The target is ferredoxin.

Target sequence: MQQEAGVDGEALEVWIDQDLCTGDGICAQYAPEVFELDIDGLAYVKSADDELLQDKGATTPVPLPLLTDVVDSAKECPGECIHVRRISDKVELFGPDAE

Starting binder sequence: QNAREFLRRIIRIEREFIRAVRDLIRNGDITERGIRRIQRRFRDKYIELRRIVRENRDDRDMRRLFRIYREIYHADMRILLPLRRLVWRLEALQ

Nothing here comes from a binding experiment; every structure and outcome is a computed prediction.

## Mutant 1: Leu81Ile + Arg84Leu

In the starting binder, the first reference, Leu81 lies against target Ile26 and Glu76, while Arg84 touches Glu76 and hydrogen-bonds to the backbone of target Lys75. What does Leu81Ile + Arg84Leu do?

The pair is computed to be unfavorable. The mutant cannot be placed reliably on the target, so no contacts explain the result, and neither mutation can be singled out.

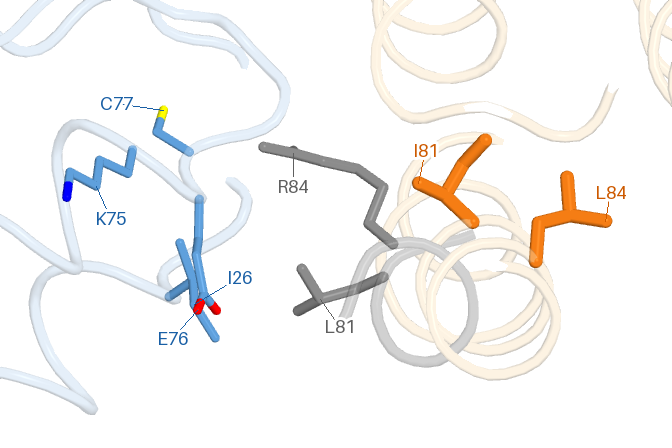
Leu81Ile + Arg84Leu is overlaid on the reference pose, with old side chains in gray, new ones in orange, and target Ile26, Lys75 and Glu76 in blue. In every panel, a dashed line is a polar contact in that particular model; the text counts only contacts that most of the models share.

## Mutant 2: Ile35Val + Arg84Leu

Ile35, on binder helix 2, has no steady target contact, whereas Arg84, on helix 3, reaches target Lys75 and Glu76. How does Ile35Val + Arg84Leu fare?

It is computed to be unfavorable, and the starting binder remains the reference. The binding geometry is again uncertain. Both mutants so far contain Arg84Leu, but neither isolates its effect.

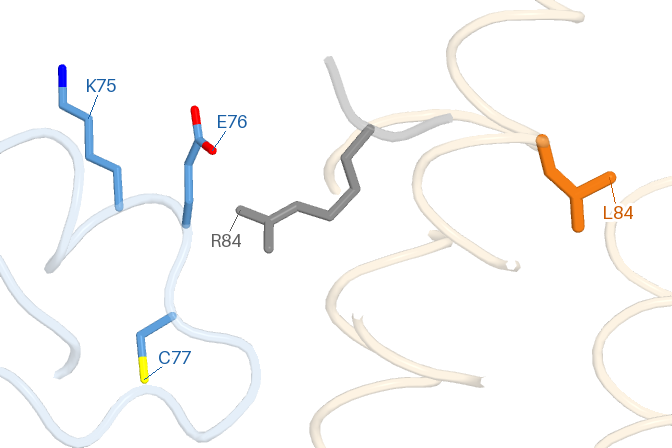
Arg84Leu is overlaid on the reference pose near target Lys75, Glu76 and Cys77.

## Mutant 3: Gln39Trp

Gln39, on binder helix 2, rests against target Pro78. What happens when Gln39Trp puts a large aromatic group there?

The mutation is computed to be strongly favorable, and this mutant becomes the reference. Trp39 covers target Glu76 as well as Pro78, probably because its broad, flat ring suits the nonpolar face of proline. Elsewhere, binder Arg36, Arg43 and Trp88 gain packing against target Glu80, Leu20 and Lys75, respectively. Binder His74 and Leu81 lose touch with target Gly23 and Ile26, and binder Arg78 loses its hydrogen bond to the backbone of target Asp24.

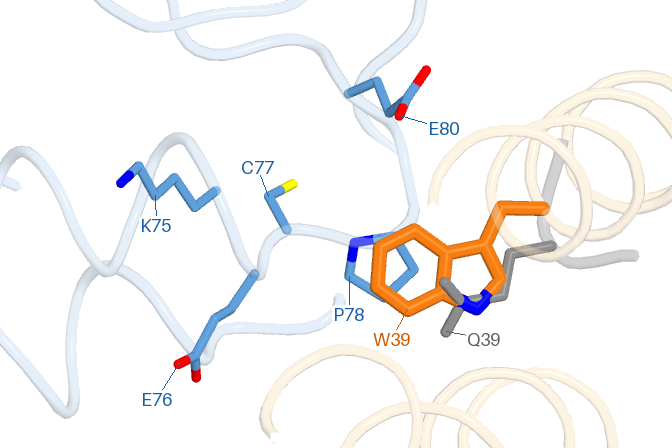
Gln39Trp is shown with target Glu76, Cys77 and Pro78.

## Mutant 4: Arg43Glu

Arg43, on binder helix 2, touches target Leu20 and Gly79 and hydrogen-bonds to the Gly79 backbone. What follows from reversing its charge with Arg43Glu?

The computed effect is strongly unfavorable, and no dependable pose emerges. Glutamate cannot donate the hydrogen bond, and this acidic target surface may also repel it.

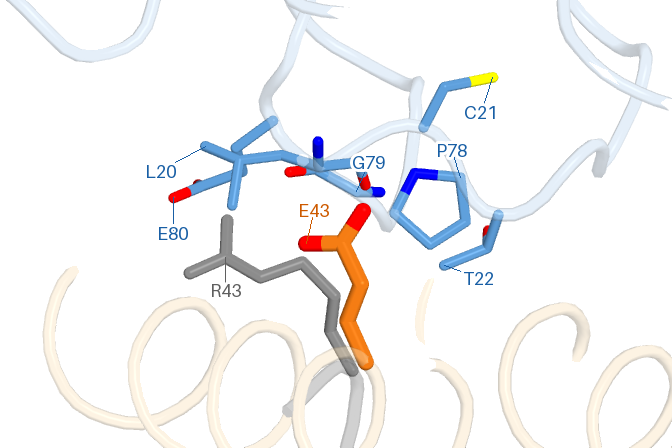
Arg43Glu is overlaid on the reference pose beside target Leu20, Gly79 and Glu80.

## Mutant 5: Tyr46Phe + Val87Ala

Tyr46, on binder helix 2, leans on target Thr22, while Val87, on helix 3, makes no lasting target contact. How does the design respond to Tyr46Phe + Val87Ala?

Together they are computed to be favorable, so both join Trp39 in the reference. Phe46 still meets Thr22, Ala87 still has no steady partner, and binder Arg78 regains its hydrogen bond to the backbone of target Asp24. The tyrosine hydroxyl seems dispensable, but the gain cannot be assigned to either mutation.

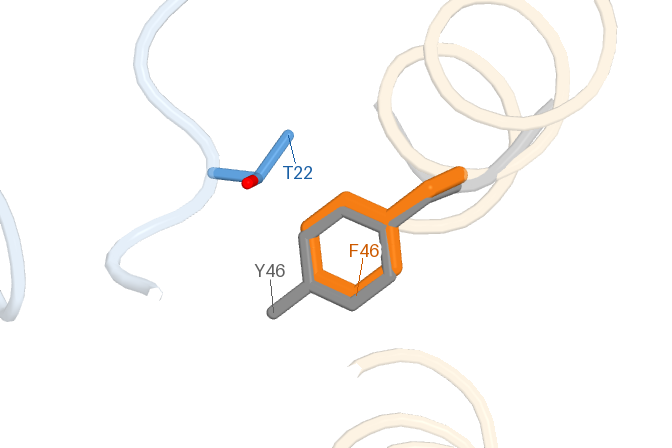
Tyr46Phe is shown next to target Thr22.

## Mutant 6: His74Thr + Arg78Trp

On binder helix 3, His74 touches target Thr22 and Asp24 and hydrogen-bonds to the Thr22 backbone. Binder Arg78 holds target Asp24 by a salt bridge and a backbone hydrogen bond, and also contacts target Ile26 and Gln29. What is the effect of His74Thr + Arg78Trp?

This mutant is computed to be strongly unfavorable. Its placement is uncertain, but a broken polar network is a plausible cause: threonine has less reach than histidine, and tryptophan cannot form a salt bridge.

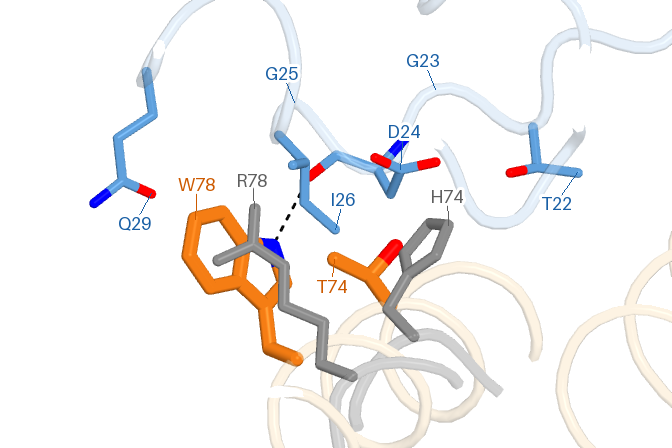
His74Thr + Arg78Trp is shown with target Thr22, Asp24, Ile26 and Gln29.

## Mutant 7: Trp39Val

Binder Trp39 spans target Glu76 and Pro78. How does a smaller hydrophobic residue compare in Trp39Val?

Valine is computed to be strongly unfavorable and leaves the pose unresolved. Hydrophobicity alone appears insufficient, perhaps because this short, branched side chain cannot cover the same surface.

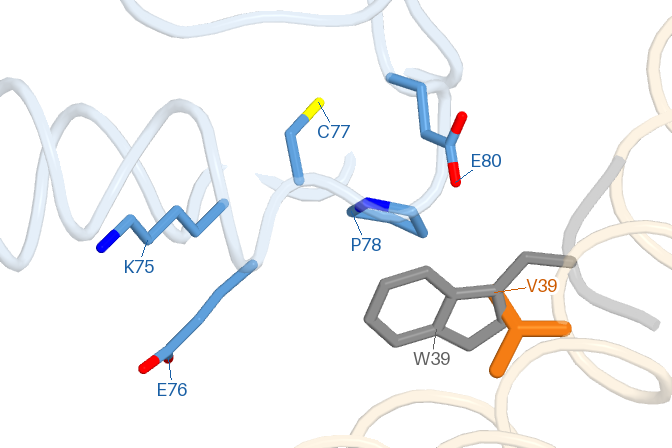
Trp39Val is shown near target Glu76 and Pro78.

## Mutant 8: Arg36Lys + His74Gln

Arg36, on binder helix 2, forms a salt bridge with target Glu80, and binder His74 engages target Thr22 and Asp24. What comes of Arg36Lys + His74Gln?

The combination is computed to be strongly unfavorable. Lys36 keeps the salt bridge and packing, while Gln74 trades the histidine's contacts for a hydrogen bond to the backbone of target Gly23. That makes position 74 the likelier cause, although the two effects are not separated.

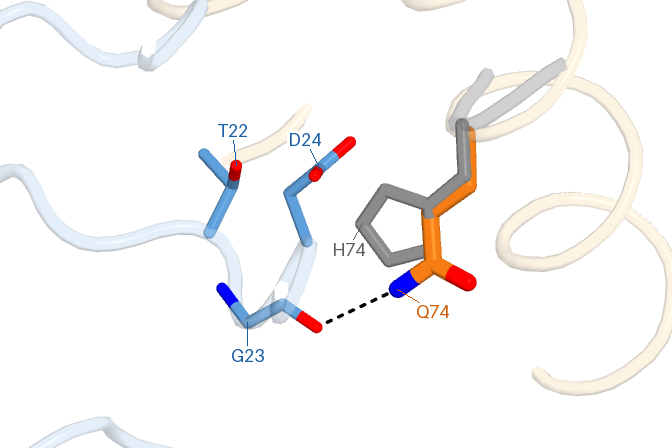
His74Gln is shown beside target Thr22, Gly23 and Asp24.

## Mutant 9: Arg43Ile

Binder Arg43 combines contact with target Leu20 and a hydrogen bond to the backbone of target Gly79. What if Arg43Ile makes this position nonpolar?

The change is computed to be strongly unfavorable, with no trustworthy pose. Like glutamate, isoleucine lacks arginine's length and hydrogen-bond donors, suggesting that avoiding a negative charge is not enough here.

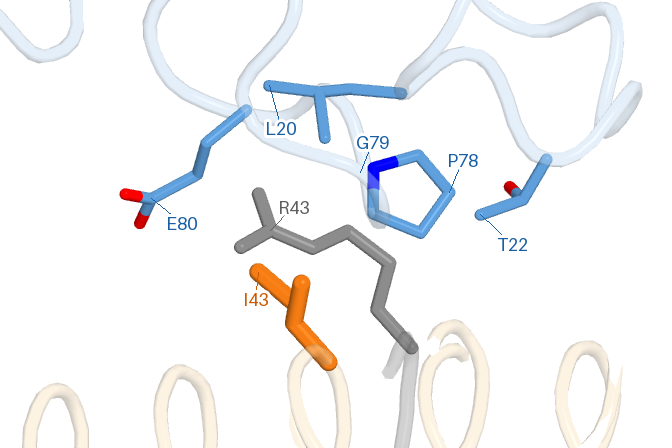
Arg43Ile is shown with target Leu20, Pro78 and Gly79.

## Mutant 10: Trp39Gln

Binder Trp39 lies over target Glu76 and Pro78. What does restoring the starting residue with Trp39Gln do in the present reference?

The reversal is computed to be unfavorable. Gln39 touches only Pro78, and binder Arg36 loses its packing against target Glu80. The ring's wider coverage seems to matter in this background too.

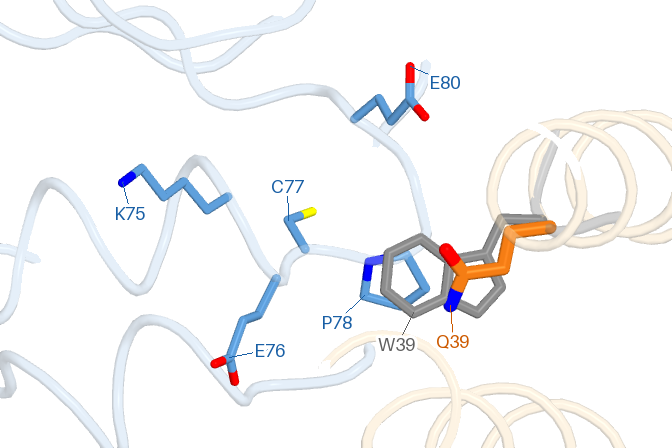
Trp39Gln is shown with target Glu76, Pro78 and Glu80.

## Mutant 11: Ile47Leu

Ile47, on binder helix 2, sits against target Leu20. Does moving its branch point with Ile47Leu matter?

The mutation is computed to be roughly neutral, and the reference keeps Ile47. Leu47 makes the same contact, so this hydrophobic spot apparently accepts either shape.

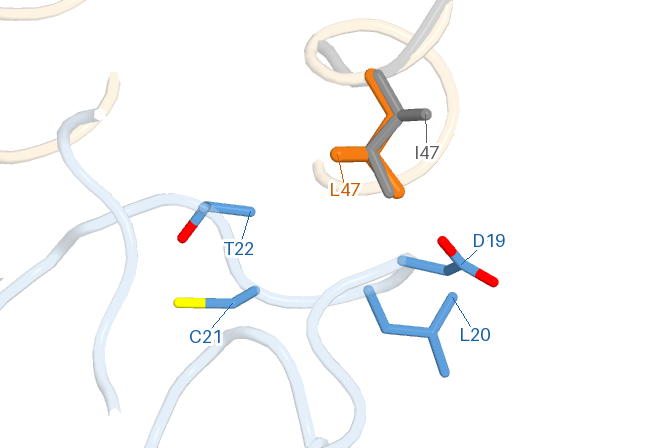
Ile47Leu is shown near target Asp19, Leu20 and Cys21.

## Mutant 12: Met77Tyr + Leu81Tyr

On binder helix 3, Met77 meets target Pro78 and Leu81 meets target Glu76. How do aromatic rings fare here in Met77Tyr + Leu81Tyr?

They are computed to be strongly unfavorable, and the binder has no well-defined position on the target. One or both tyrosines may be too bulky, but there are no reliable contacts to confirm it.

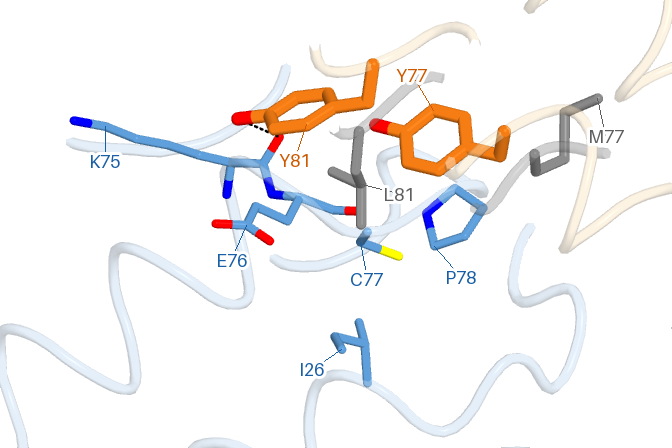
Met77Tyr + Leu81Tyr is shown with target Ile26, Glu76 and Pro78.

## Mutant 13: Trp39His

The double ring of binder Trp39 contacts target Glu76 and Pro78. What happens with the smaller, more polar ring of Trp39His?

Histidine is computed to be unfavorable. It retains Pro78 but leaves Glu76, instead touching and hydrogen-bonding to target Glu80, which loses its salbridge partner, binder Arg40. Binder Arg43 and Leu81 pick up contacts with target Thr22 and Ile26, respectively, yet these apparently do not offset the losses.

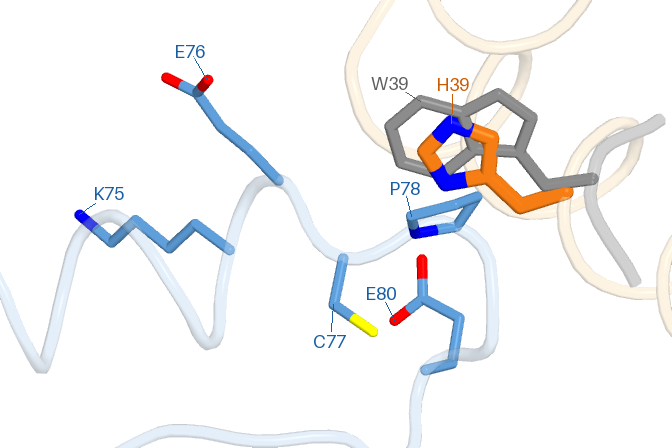
Trp39His is shown among target Glu76, Pro78 and Glu80.

## Mutant 14: Trp39Lys + His74Arg

Binder Trp39 and His74 each touch an acidic target residue, Glu76 and Asp24, alongside Pro78 and Thr22. What does adding positive charge through Trp39Lys + His74Arg do?

The computed result is strongly unfavorable, without a credible pose. Complementary charge seems unable to replace the fit of the rings, though each mutation's share is unknown.

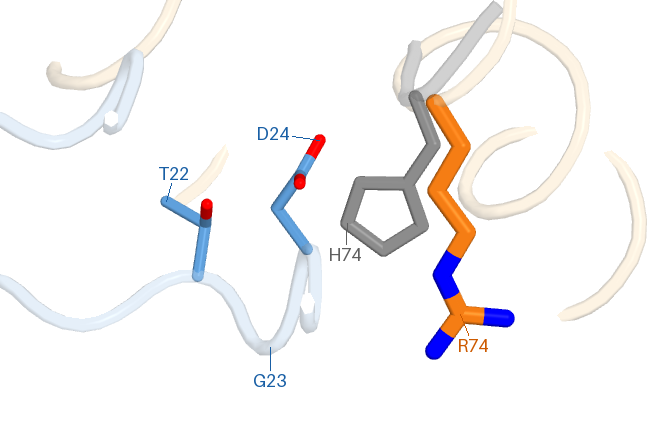
His74Arg is overlaid on the reference pose by target Thr22, Gly23 and Asp24.

## Mutant 15: Leu81Val

Binder Leu81 rests against target Glu76. What is the effect of shortening it with Leu81Val?

This is computed to be unfavorable. Val81 only grazes target Ile26 and Glu76, which suggests that leucine's extra reach helps close the gap between the proteins.

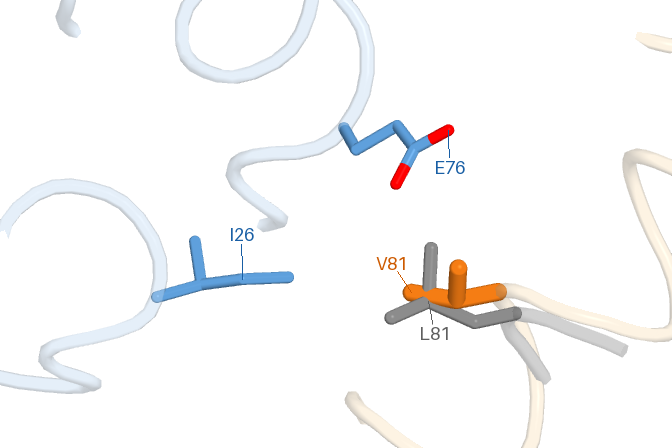
Leu81Val is shown with target Ile26 and Glu76.

## Mutant 16: Trp39Arg

Binder Trp39 covers target Glu76 and Pro78, with target Glu80 nearby. How does the long, positive side chain of Trp39Arg compare?

Arginine is computed to be strongly unfavorable. It touches Pro78 and forms a salt bridge with Glu80 but gives up Glu76, and binder Arg84 loses its hydrogen bond to the backbone of target Lys75. Broad aromatic packing appears to be worth more here than another charge pair.

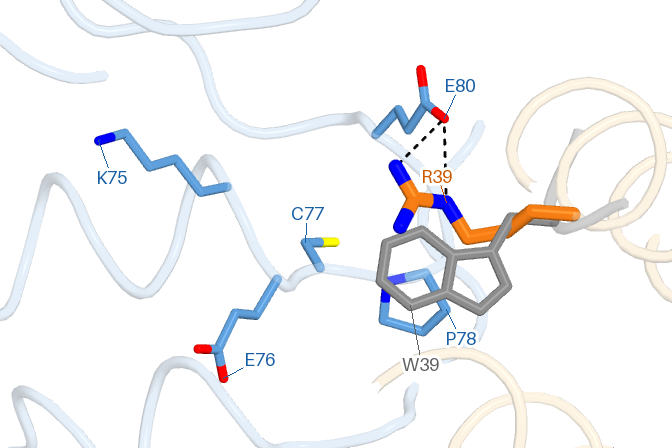
Trp39Arg is shown beside target Glu76, Pro78 and Glu80.

## Mutant 17: Arg84Leu

Binder Arg84 hydrogen-bonds to the backbone of target Lys75. What does Arg84Leu do on its own?

It is computed to be strongly favorable and enters the reference. Leu84 only brushes Lys75, whose backbone now hydrogen-bonds to binder Arg36, while binder Arg78 loses its bond to the backbone of target Asp24. Removing Arg84 may let Arg36 settle into place, although the contacts do not fully explain so large a gain. The unfavorable results for mutants 1 and 2 could reflect their partner mutations or the earlier background, which lacks Trp39.

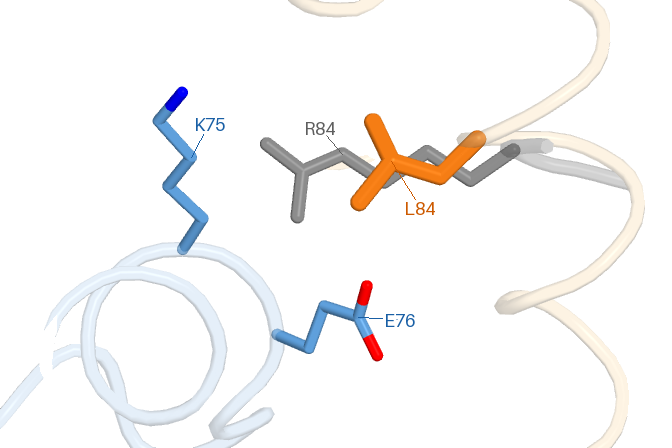
Arg84Leu is shown next to target Lys75 and Glu76.

## What the predictions favor

The best design overall is mutant 17, which carries Gln39Trp + Tyr46Phe + Arg84Leu + Val87Ala and is computed to be far more favorable than the start, with a confidently predicted interface.

Final binder sequence: QNAREFLRRIIRIEREFIRAVRDLIRNGDITERGIRRIWRRFRDKFIELRRIVRENRDDRDMRRLFRIYREIYHADMRILLPLLRLAWRLEALQ

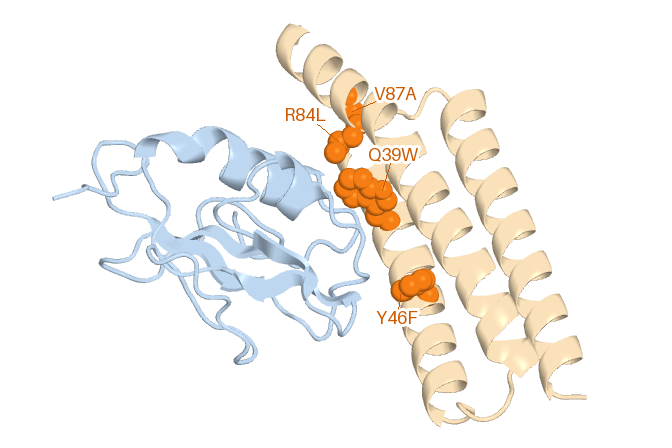
The final complex is shown with the target in pale blue, the binder in pale orange, and side chains that differ from the start as orange spheres.

The predictions favor a binder whose helices 2 and 3 combine close packing with arginines facing the target's acidic residues. At binder position 39, tryptophan is preferred over every alternative tried, covering target Glu76, Cys77 and Pro78. Binder Met77 also meets Pro78, and binder Leu81 and Trp88 lie against Glu76. Target Thr22 receives the rings of binder Phe46, Tyr73 and His74, while target Leu20 accepts isoleucine or leucine at binder position 47.

Among the polar contacts, binder Arg36 and Arg40 pair with target Glu80, Arg78 with target Asp24, and Arg85 with target Glu76. Binder Arg43, Arg50 and His74 hydrogen-bond to the target backbone at Gly79, Cys21 and Thr22. Positive charge is not favored everywhere: in the final background, leucine is preferred to arginine at binder position 84.

The predictions argue against smaller or charged residues at binder position 39, glutamate or isoleucine at 43, and valine at 81. They also disfavor replacing His74 together with Arg36 or Arg78, and placing tyrosines at 77 and 81, though that evidence comes only from paired mutations.